Side-chain substitutions in a nanobody directed at an insect leucine-rich repeat protein

The target is leucine-rich repeat and calponin homology domain-containing protein 1-like from Neoptera, possibly a single domain of it.

Target sequence: MAVLTNMNLTSQSQVHLARSLERILEEAHLSGELNLSGRKLKDFPNSGGKYDLSDSVIVDLSKNRFIELPLEITNFWSLERLSCHHNNIKSVPDSVLFLQSLIYLDLS

Starting nanobody, numbered sequentially along the chain: QVQLVESGGGLVQAGGSLRLSCAASGFISSGVPMAWYRQAPGKEREWVAAIRLKDGDTKYADSVKGRFTISRDNAKNTVYLQMNSLKPEDTAVYYCYVYQDKEYWGQGTQVTVSA

Predicted complex (target, then binder):
Amino acid sequence: MAVLTNMNLTSQSQVHLARSLERILEEAHLSGELNLSGRKLKDFPNSGGKYDLSDSVIVDLSKNRFIELPLEITNFWSLERLSCHHNNIKSVPDSVLFLQSLIYLDLS
Amino acid sequence: QVQLVESGGGLVQAGGSLRLSCAASGFISSGVPMAWYRQAPGKEREWVAAIRLKDGDTKYADSVKGRFTISRDNAKNTVYLQMNSLKPEDTAVYYCYVYQDKEYWGQGTQVTVSA
Repeated sequence: MAVLTNMNLTSQSQVHLARSLERILEEAHLSGELNLSGRKLKDFPNSGGKYDLSDSVIVDLSKNRFIELPLEITNFWSLERLSCHHNNIKSVPDSVLFLQSLIYLDLS
Repeated sequence: QVQLVESGGGLVQAGGSLRLSCAASGFISSGVPMAWYRQAPGKEREWVAAIRLKDGDTKYADSVKGRFTISRDNAKNTVYLQMNSLKPEDTAVYYCYVYQDKEYWGQGTQVTVSA
């Protein structure tokens, strides 16, 4: 009972978090604006590619716990604005060269 | 999961041509680009070209622009790199690459361009 309860609470918390992030990704797919600010993220949320975010124009990853710019961002070839302030970014992947539309970048 | 298999490498004289193929197995989301990287002996791996599967949009490194053409055949789940006007400095192991849920690399195919 206690083991099942603990596993259920952990699984429900992960499922609830996944559903909340999934709604954000779905809305971003439709709007081109992805706001993940203030969510204590260490990794870019991956829904197995369910939502095509590659046409994203504005992305906010601020106030999270990233230690490097997530590689997913380099797939966003239409990206114009990227905010990553208030993270622990120590490295940027070489493939950011793909982001030829980028006009605003905040890594502070 | 995704597996990538390169083919088409070989030995060619400067000025010659080669066509590389990268056959992908597994699911790749249409918004994810497929890319070629290369690594020459004693050098860091460098990006060469990329193509976005959903619309065929392409990008090239300056060193190969005008000489290399990346293309796709979505029905065969395959990406090609046509390499023309080859130079000795193009000698490298060429790798197919995808980033989706994680990094996927092929095993590489050797291209050697003799003077």

All structures and changes in binding described here are computational predictions, not experimental observations.

The first variant, Ile28Leu+Tyr99Pro, alters a CDR1 residue with no stable target contact and a CDR3 tyrosine that touches the target's Leu71, Glu72 and Asn75. It is predicted to bind better and becomes the incumbent. Pro99 rests against target Ser95, while the binder's Pro33 and Ala35 reach target Phe98 and its Gly31 forms a backbone hydrogen bond with target Asn75. Leu28 makes no lasting contact, so the smaller residue at 99 may allow closer seating, although neither substitution is tested alone.

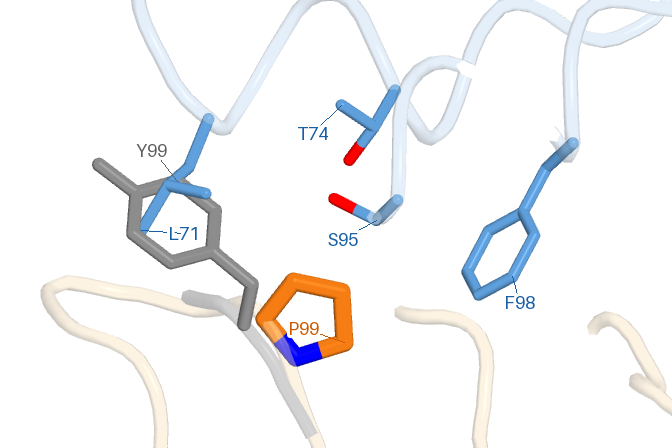
Tyr99Pro near target Leu71, Thr74, Ser95 and Phe98, with the old binder laid onto the new pose, the old side chain gray, the new one orange and target residues blue. Here and below, any dashes link polar atoms that lie close in one sampled model; only those that persist from model to model count as bonds in the text.

Tyr97Asn+Pro99Tyr replaces that proline and the CDR3 tyrosine that hydrogen-bonds to target Ser95 and lies against Phe98. The calculation strongly disfavors it. Asn97 holds no steady contact, Tyr99 returns to target Leu71, and framework Tyr37 loses its hydrogen bond to target Asp94. Losing aromatic packing at 97 plausibly adds to the cost of reversing the earlier change.

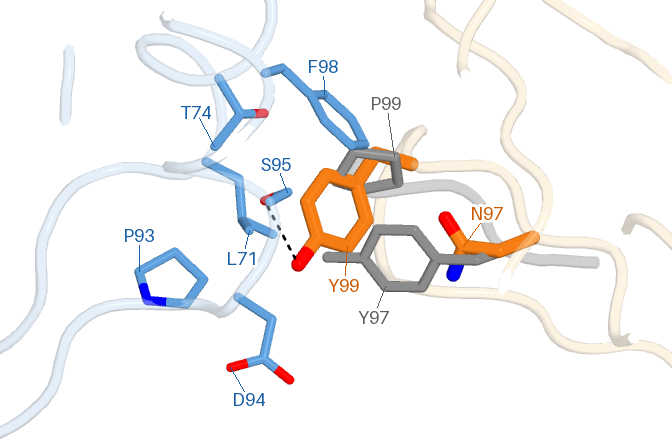
Tyr97Asn+Pro99Tyr near target Leu71, Asp94, Ser95 and Phe98.

In CDR1, Val32Ala+Pro33Ile changes a valine that grazes target Asn75 and a proline nestled against Asn75, Trp77 and Phe98. This variant is superior by the score and is carried forward. Both positions keep their partners, and binder Pro99 gains a backbone hydrogen bond to target Asn75. Isoleucine may fill the space beside the aromatic rings better, though Ala32 could also contribute.

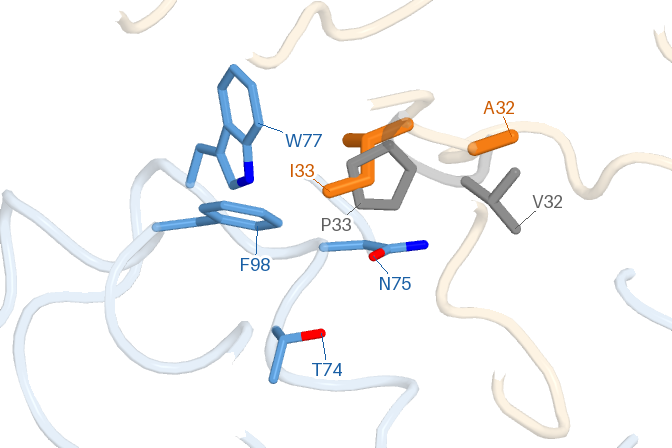
Val32Ala+Pro33Ile beside target Thr74, Asn75, Trp77 and Phe98.

Gly31Met+Lys59Tyr involves the glycine bonded to target Asn75 and a CDR2 lysine lying along target Trp77, Phe98 and Gln100. Predicted binding is greatly diminished. Met31 keeps the backbone bond, but Tyr59 misses Phe98, and binder Arg52 loses its salt bridge to target Asp55. Added bulk at either position may displace CDR2.

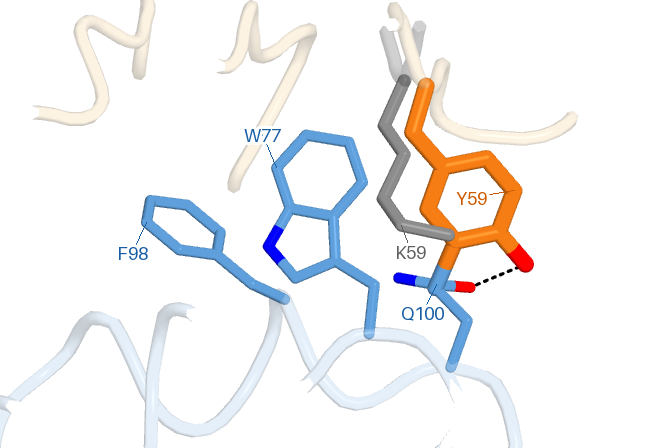
Lys59Tyr beside target Trp77, Phe98 and Gln100.

Asp101Gly+Glu103Leu removes CDR3 carboxylates: Asp101 brushes target Leu71 and Glu72, and Glu103 leans on Leu71. The result is far inferior by the score. Leu103 still meets Leu71, but the binder's hydrogen bonds from Tyr37 to target Asp94 and from Pro99 to target Asn75 disappear. Glycine may loosen the loop, an effect the local contacts cannot establish.

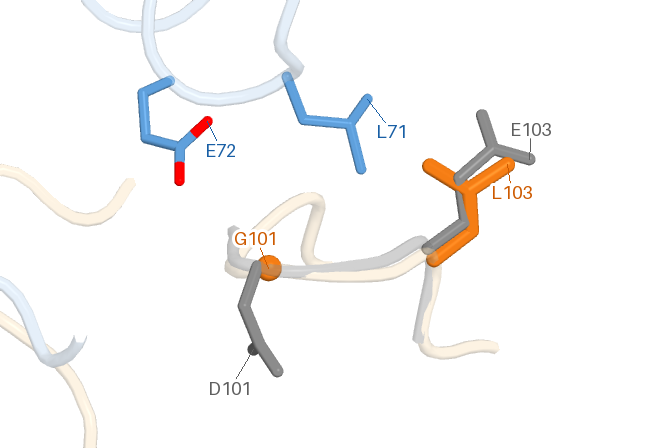
Asp101Gly+Glu103Leu near target Leu71 and Glu72.

Arg52His changes a CDR2 residue that forms a salt bridge with target Asp55, hydrogen-bonds to the Ser54 backbone and lies against Trp77. The variant is predicted to bind much worse. His52 retains only Trp77. Shorter and largely uncharged, histidine probably cannot replace a guanidinium group that reaches the acidic loop.

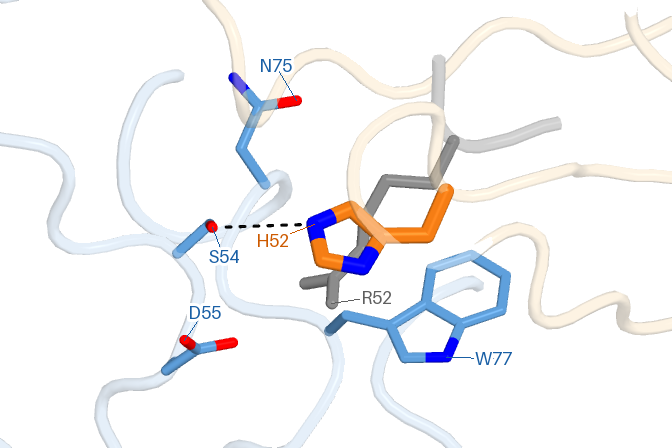
Arg52His with target Ser54, Asp55, Asn75 and Trp77.

Asp57Trp enlarges a CDR2 residue resting on target Trp77. The score is essentially unchanged, and the incumbent stays. The pose shifts, bringing Trp57 onto target Phe98 and Gln100 and drawing binder Ile33 off target Asn75 and Trp77. New packing seems merely to offset what is lost.

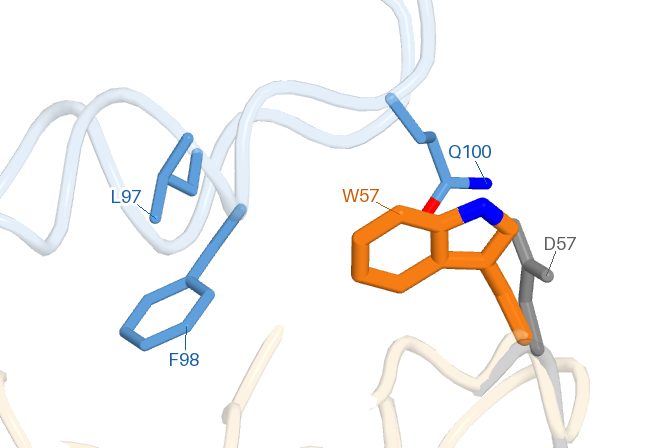
Asp57Trp near target Leu97, Phe98 and Gln100, with the old binder laid onto the new pose.

Lys59Ile revisits the lysine spanning target Trp77, Phe98 and Gln100. It is predicted to boost binding and joins the incumbent. Ile59 keeps the same partners, and binder Ala35 regains a contact with Phe98 that had lapsed with Val32Ala+Pro33Ile. A branched hydrocarbon probably suits this aromatic surface because it packs without bringing a charge next to the rings.

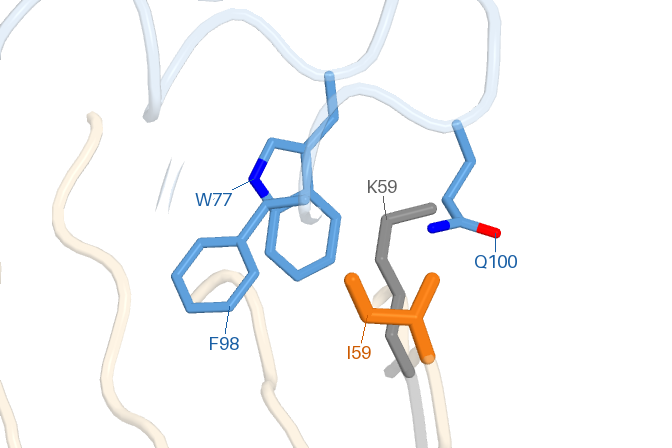
Lys59Ile against target Trp77, Phe98 and Gln100.

Ile33Gln+Arg52Tyr replaces the isoleucine on target Asn75, Trp77 and Phe98 together with the arginine paired to target Asp55. The calculation disfavors it by a wide margin. Both new residues hydrogen-bond to the backbone of target Thr74, but Gln33 leaves the aromatic rings and the salt bridge at 52 is gone. The added hydrogen bonds apparently cannot compensate.

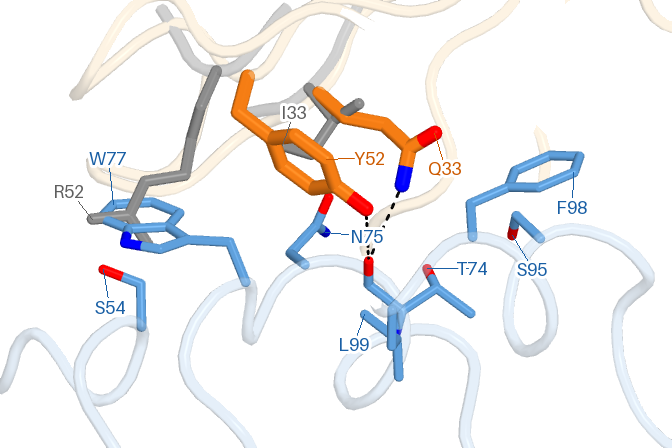
Ile33Gln+Arg52Tyr near target Ser54, Thr74, Asn75, Trp77 and Phe98.

Asp57Glu lengthens the binder's acidic side chain beside target Trp77. Predicted binding stays about level, and Asp57 is retained. Glu57 touches the same ring and nothing else changes, suggesting that exact length matters little here.

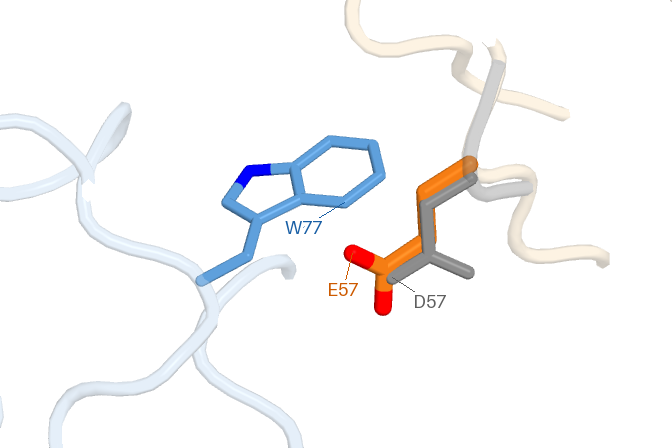
Asp57Glu beside target Trp77.

Ala50Met+Arg52Tyr alters the small CDR2 residue against target Trp77 and Phe98, along with the arginine that reaches target Ser54 and Asp55. This variant is predicted to bind far worse. Met50 touches only Phe98 and Tyr52 only Trp77, while binder Ile33 loses target Asn75 and Trp77. The missing salt bridge is again a likely cost, and methionine may also crowd the interface.

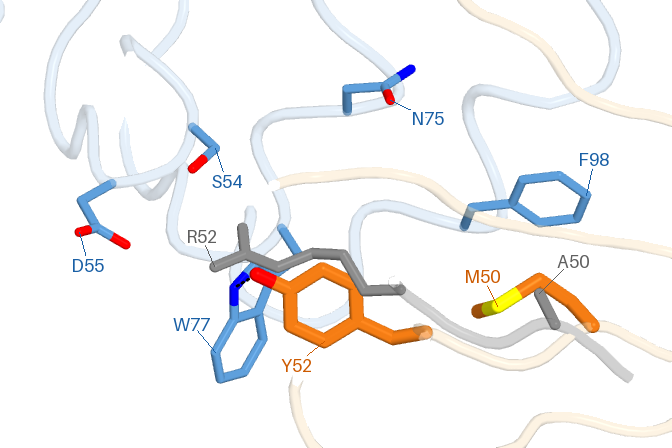
Ala50Met+Arg52Tyr near target Ser54, Asp55, Trp77 and Phe98.

Ser30Gly+Lys54Arg changes a CDR1 serine touching target Asp52 and a CDR2 lysine that pairs with target Asp52 and Asp55 and hydrogen-bonds to Ser54. It is markedly inferior by the score. Gly30 has no stable contact. Arg54 keeps the salt bridges but not the hydrogen bond, and binder Arg52 parts from target Ser54 and Asp55. The larger charged group may compete with its neighbor, so conserving charge need not conserve the network.

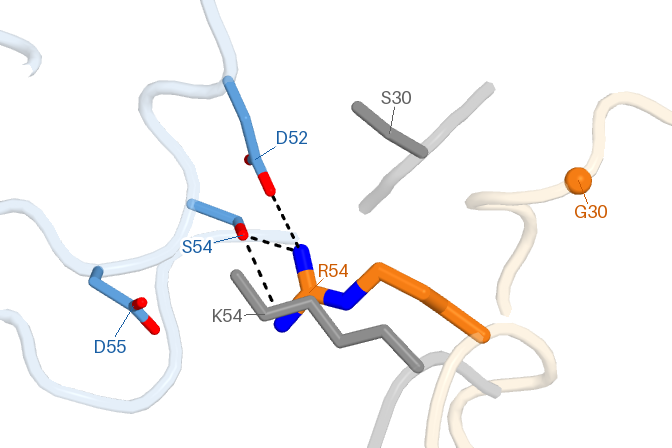
Ser30Gly+Lys54Arg beside target Asp52, Ser54 and Asp55.

Ile51Val+Ile59Val shortens a CDR2 residue that scarcely meets target Trp77 and the one covering Trp77, Phe98 and Gln100. The pair is predicted to diminish binding. Val51 remains peripheral, Val59 falls short of Phe98, and framework Trp47 loses target Leu97. Valine at 59 is probably too small, though the change at 51 may share the cost.

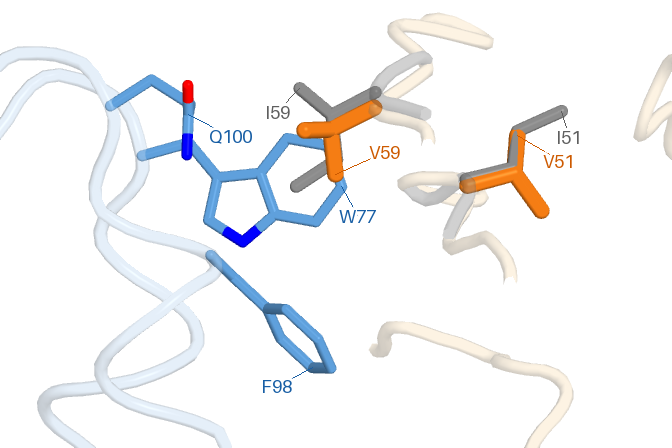
Ile51Val+Ile59Val near target Trp77, Phe98 and Gln100.

Gly31Asn+Ile59Phe replaces the same isoleucine and the glycine whose backbone bonds to target Asn75. The calculation heavily disfavors this combination. Phe59 keeps the isoleucine's partners, but Asn31 loses the backbone bond and binder Trp47 separates from target Phe98. As with Gly31Met+Lys59Tyr, a side chain at 31 accompanies a ring at 59, so either could be responsible.

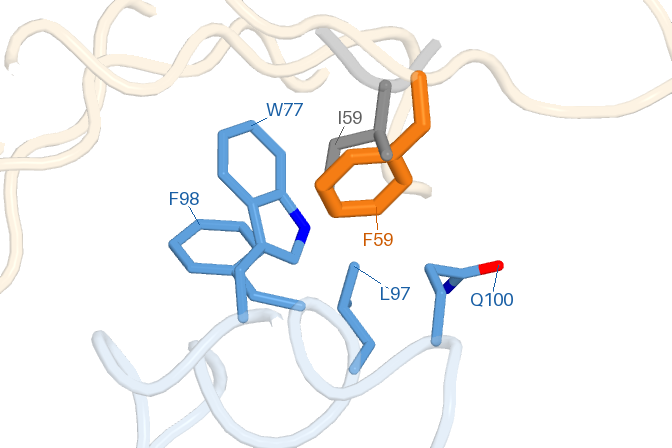
Ile59Phe beside target Trp77, Leu97, Phe98 and Gln100.

Ile33Asn+Tyr97Lys exchanges residues that both contact target Phe98, with Ile33 also on Asn75 and Trp77 and Tyr97 on Ser95. A large loss of binding is predicted. Asn33 hydrogen-bonds to Asn75 and keeps Trp77, but Lys97 finds no steady partner and neither touches Phe98. The binder's Asp55 also approaches the like-charged target Asp55. Poorer hydrophobic cover of Phe98 is a likely cause.

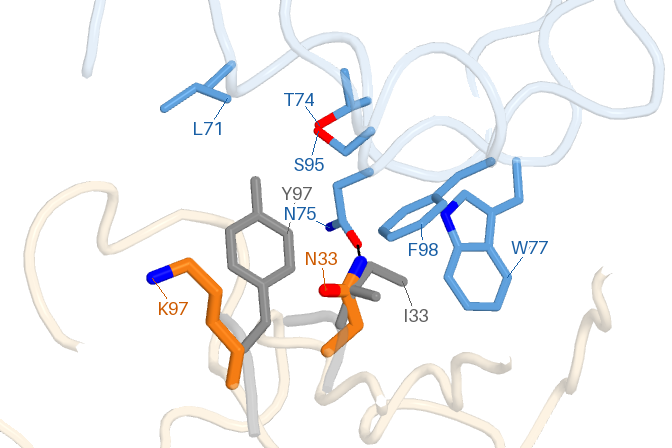
Ile33Asn+Tyr97Lys near target Asn75, Trp77, Ser95 and Phe98.

Ala35Val+Asp57Met changes the binder's alanine against target Phe98 and its aspartate against target Trp77. It is predicted to bind worse. Both contacts persist, but the binder's Tyr37, Trp47 and Ala50 lose target Asp94, Leu97 and Phe98, respectively. Since position 57 tolerates tryptophan and glutamate, crowding by Val35 is the likelier explanation, though it is not isolated.

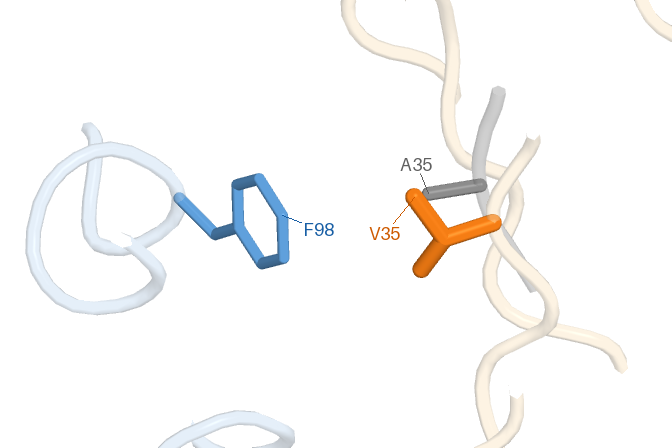
Ala35Val against target Phe98.

The best design overall carries Ile28Leu+Val32Ala+Pro33Ile+Lys59Ile+Tyr99Pro. It is predicted to bind far better than the starting nanobody, and its interface is modelled with confidence.

Final sequence: QVQLVESGGGLVQAGGSLRLSCAASGFLSSGAIMAWYRQAPGKEREWVAAIRLKDGDTIYADSVKGRFTISRDNAKNTVYLQMNSLKPEDTAVYYCYVPQDKEYWGQGTQVTVSA

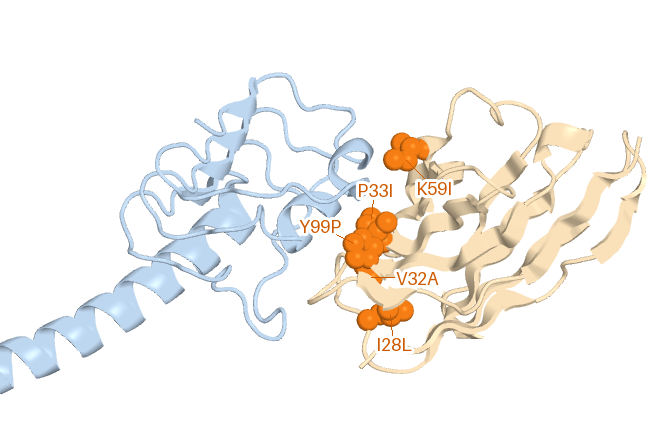
The final complex, with the target pale blue, the binder pale orange and side chains that differ from the start shown as orange spheres.

The predictions favor a binder that covers target Trp77 and Phe98 with closely fitting nonpolar side chains: isoleucine at 33 and 59, alanine at 35 and 50, and the rings of Trp47 and Tyr97. At the acidic loop bearing target Asp52 and Asp55, they favor Arg52 and Lys54 on the binder, with Arg52 the best supported because replacing it alone is costly. The binder's Gly31 and Pro99 supply backbone hydrogen bonds to target Asn75, and its Tyr37 bonds to target Asp94, a contact missing from many poorer variants. Binder position 57 appears permissive.

The calculations argue against giving up the charge at binder position 52. Less firmly, because the evidence comes from paired substitutions, they disfavor polar replacements at 33 and 97, added bulk at 31, 35 and 50, valine or an aromatic ring at 59, arginine at 54, and removal of the carboxylates at 101 and 103.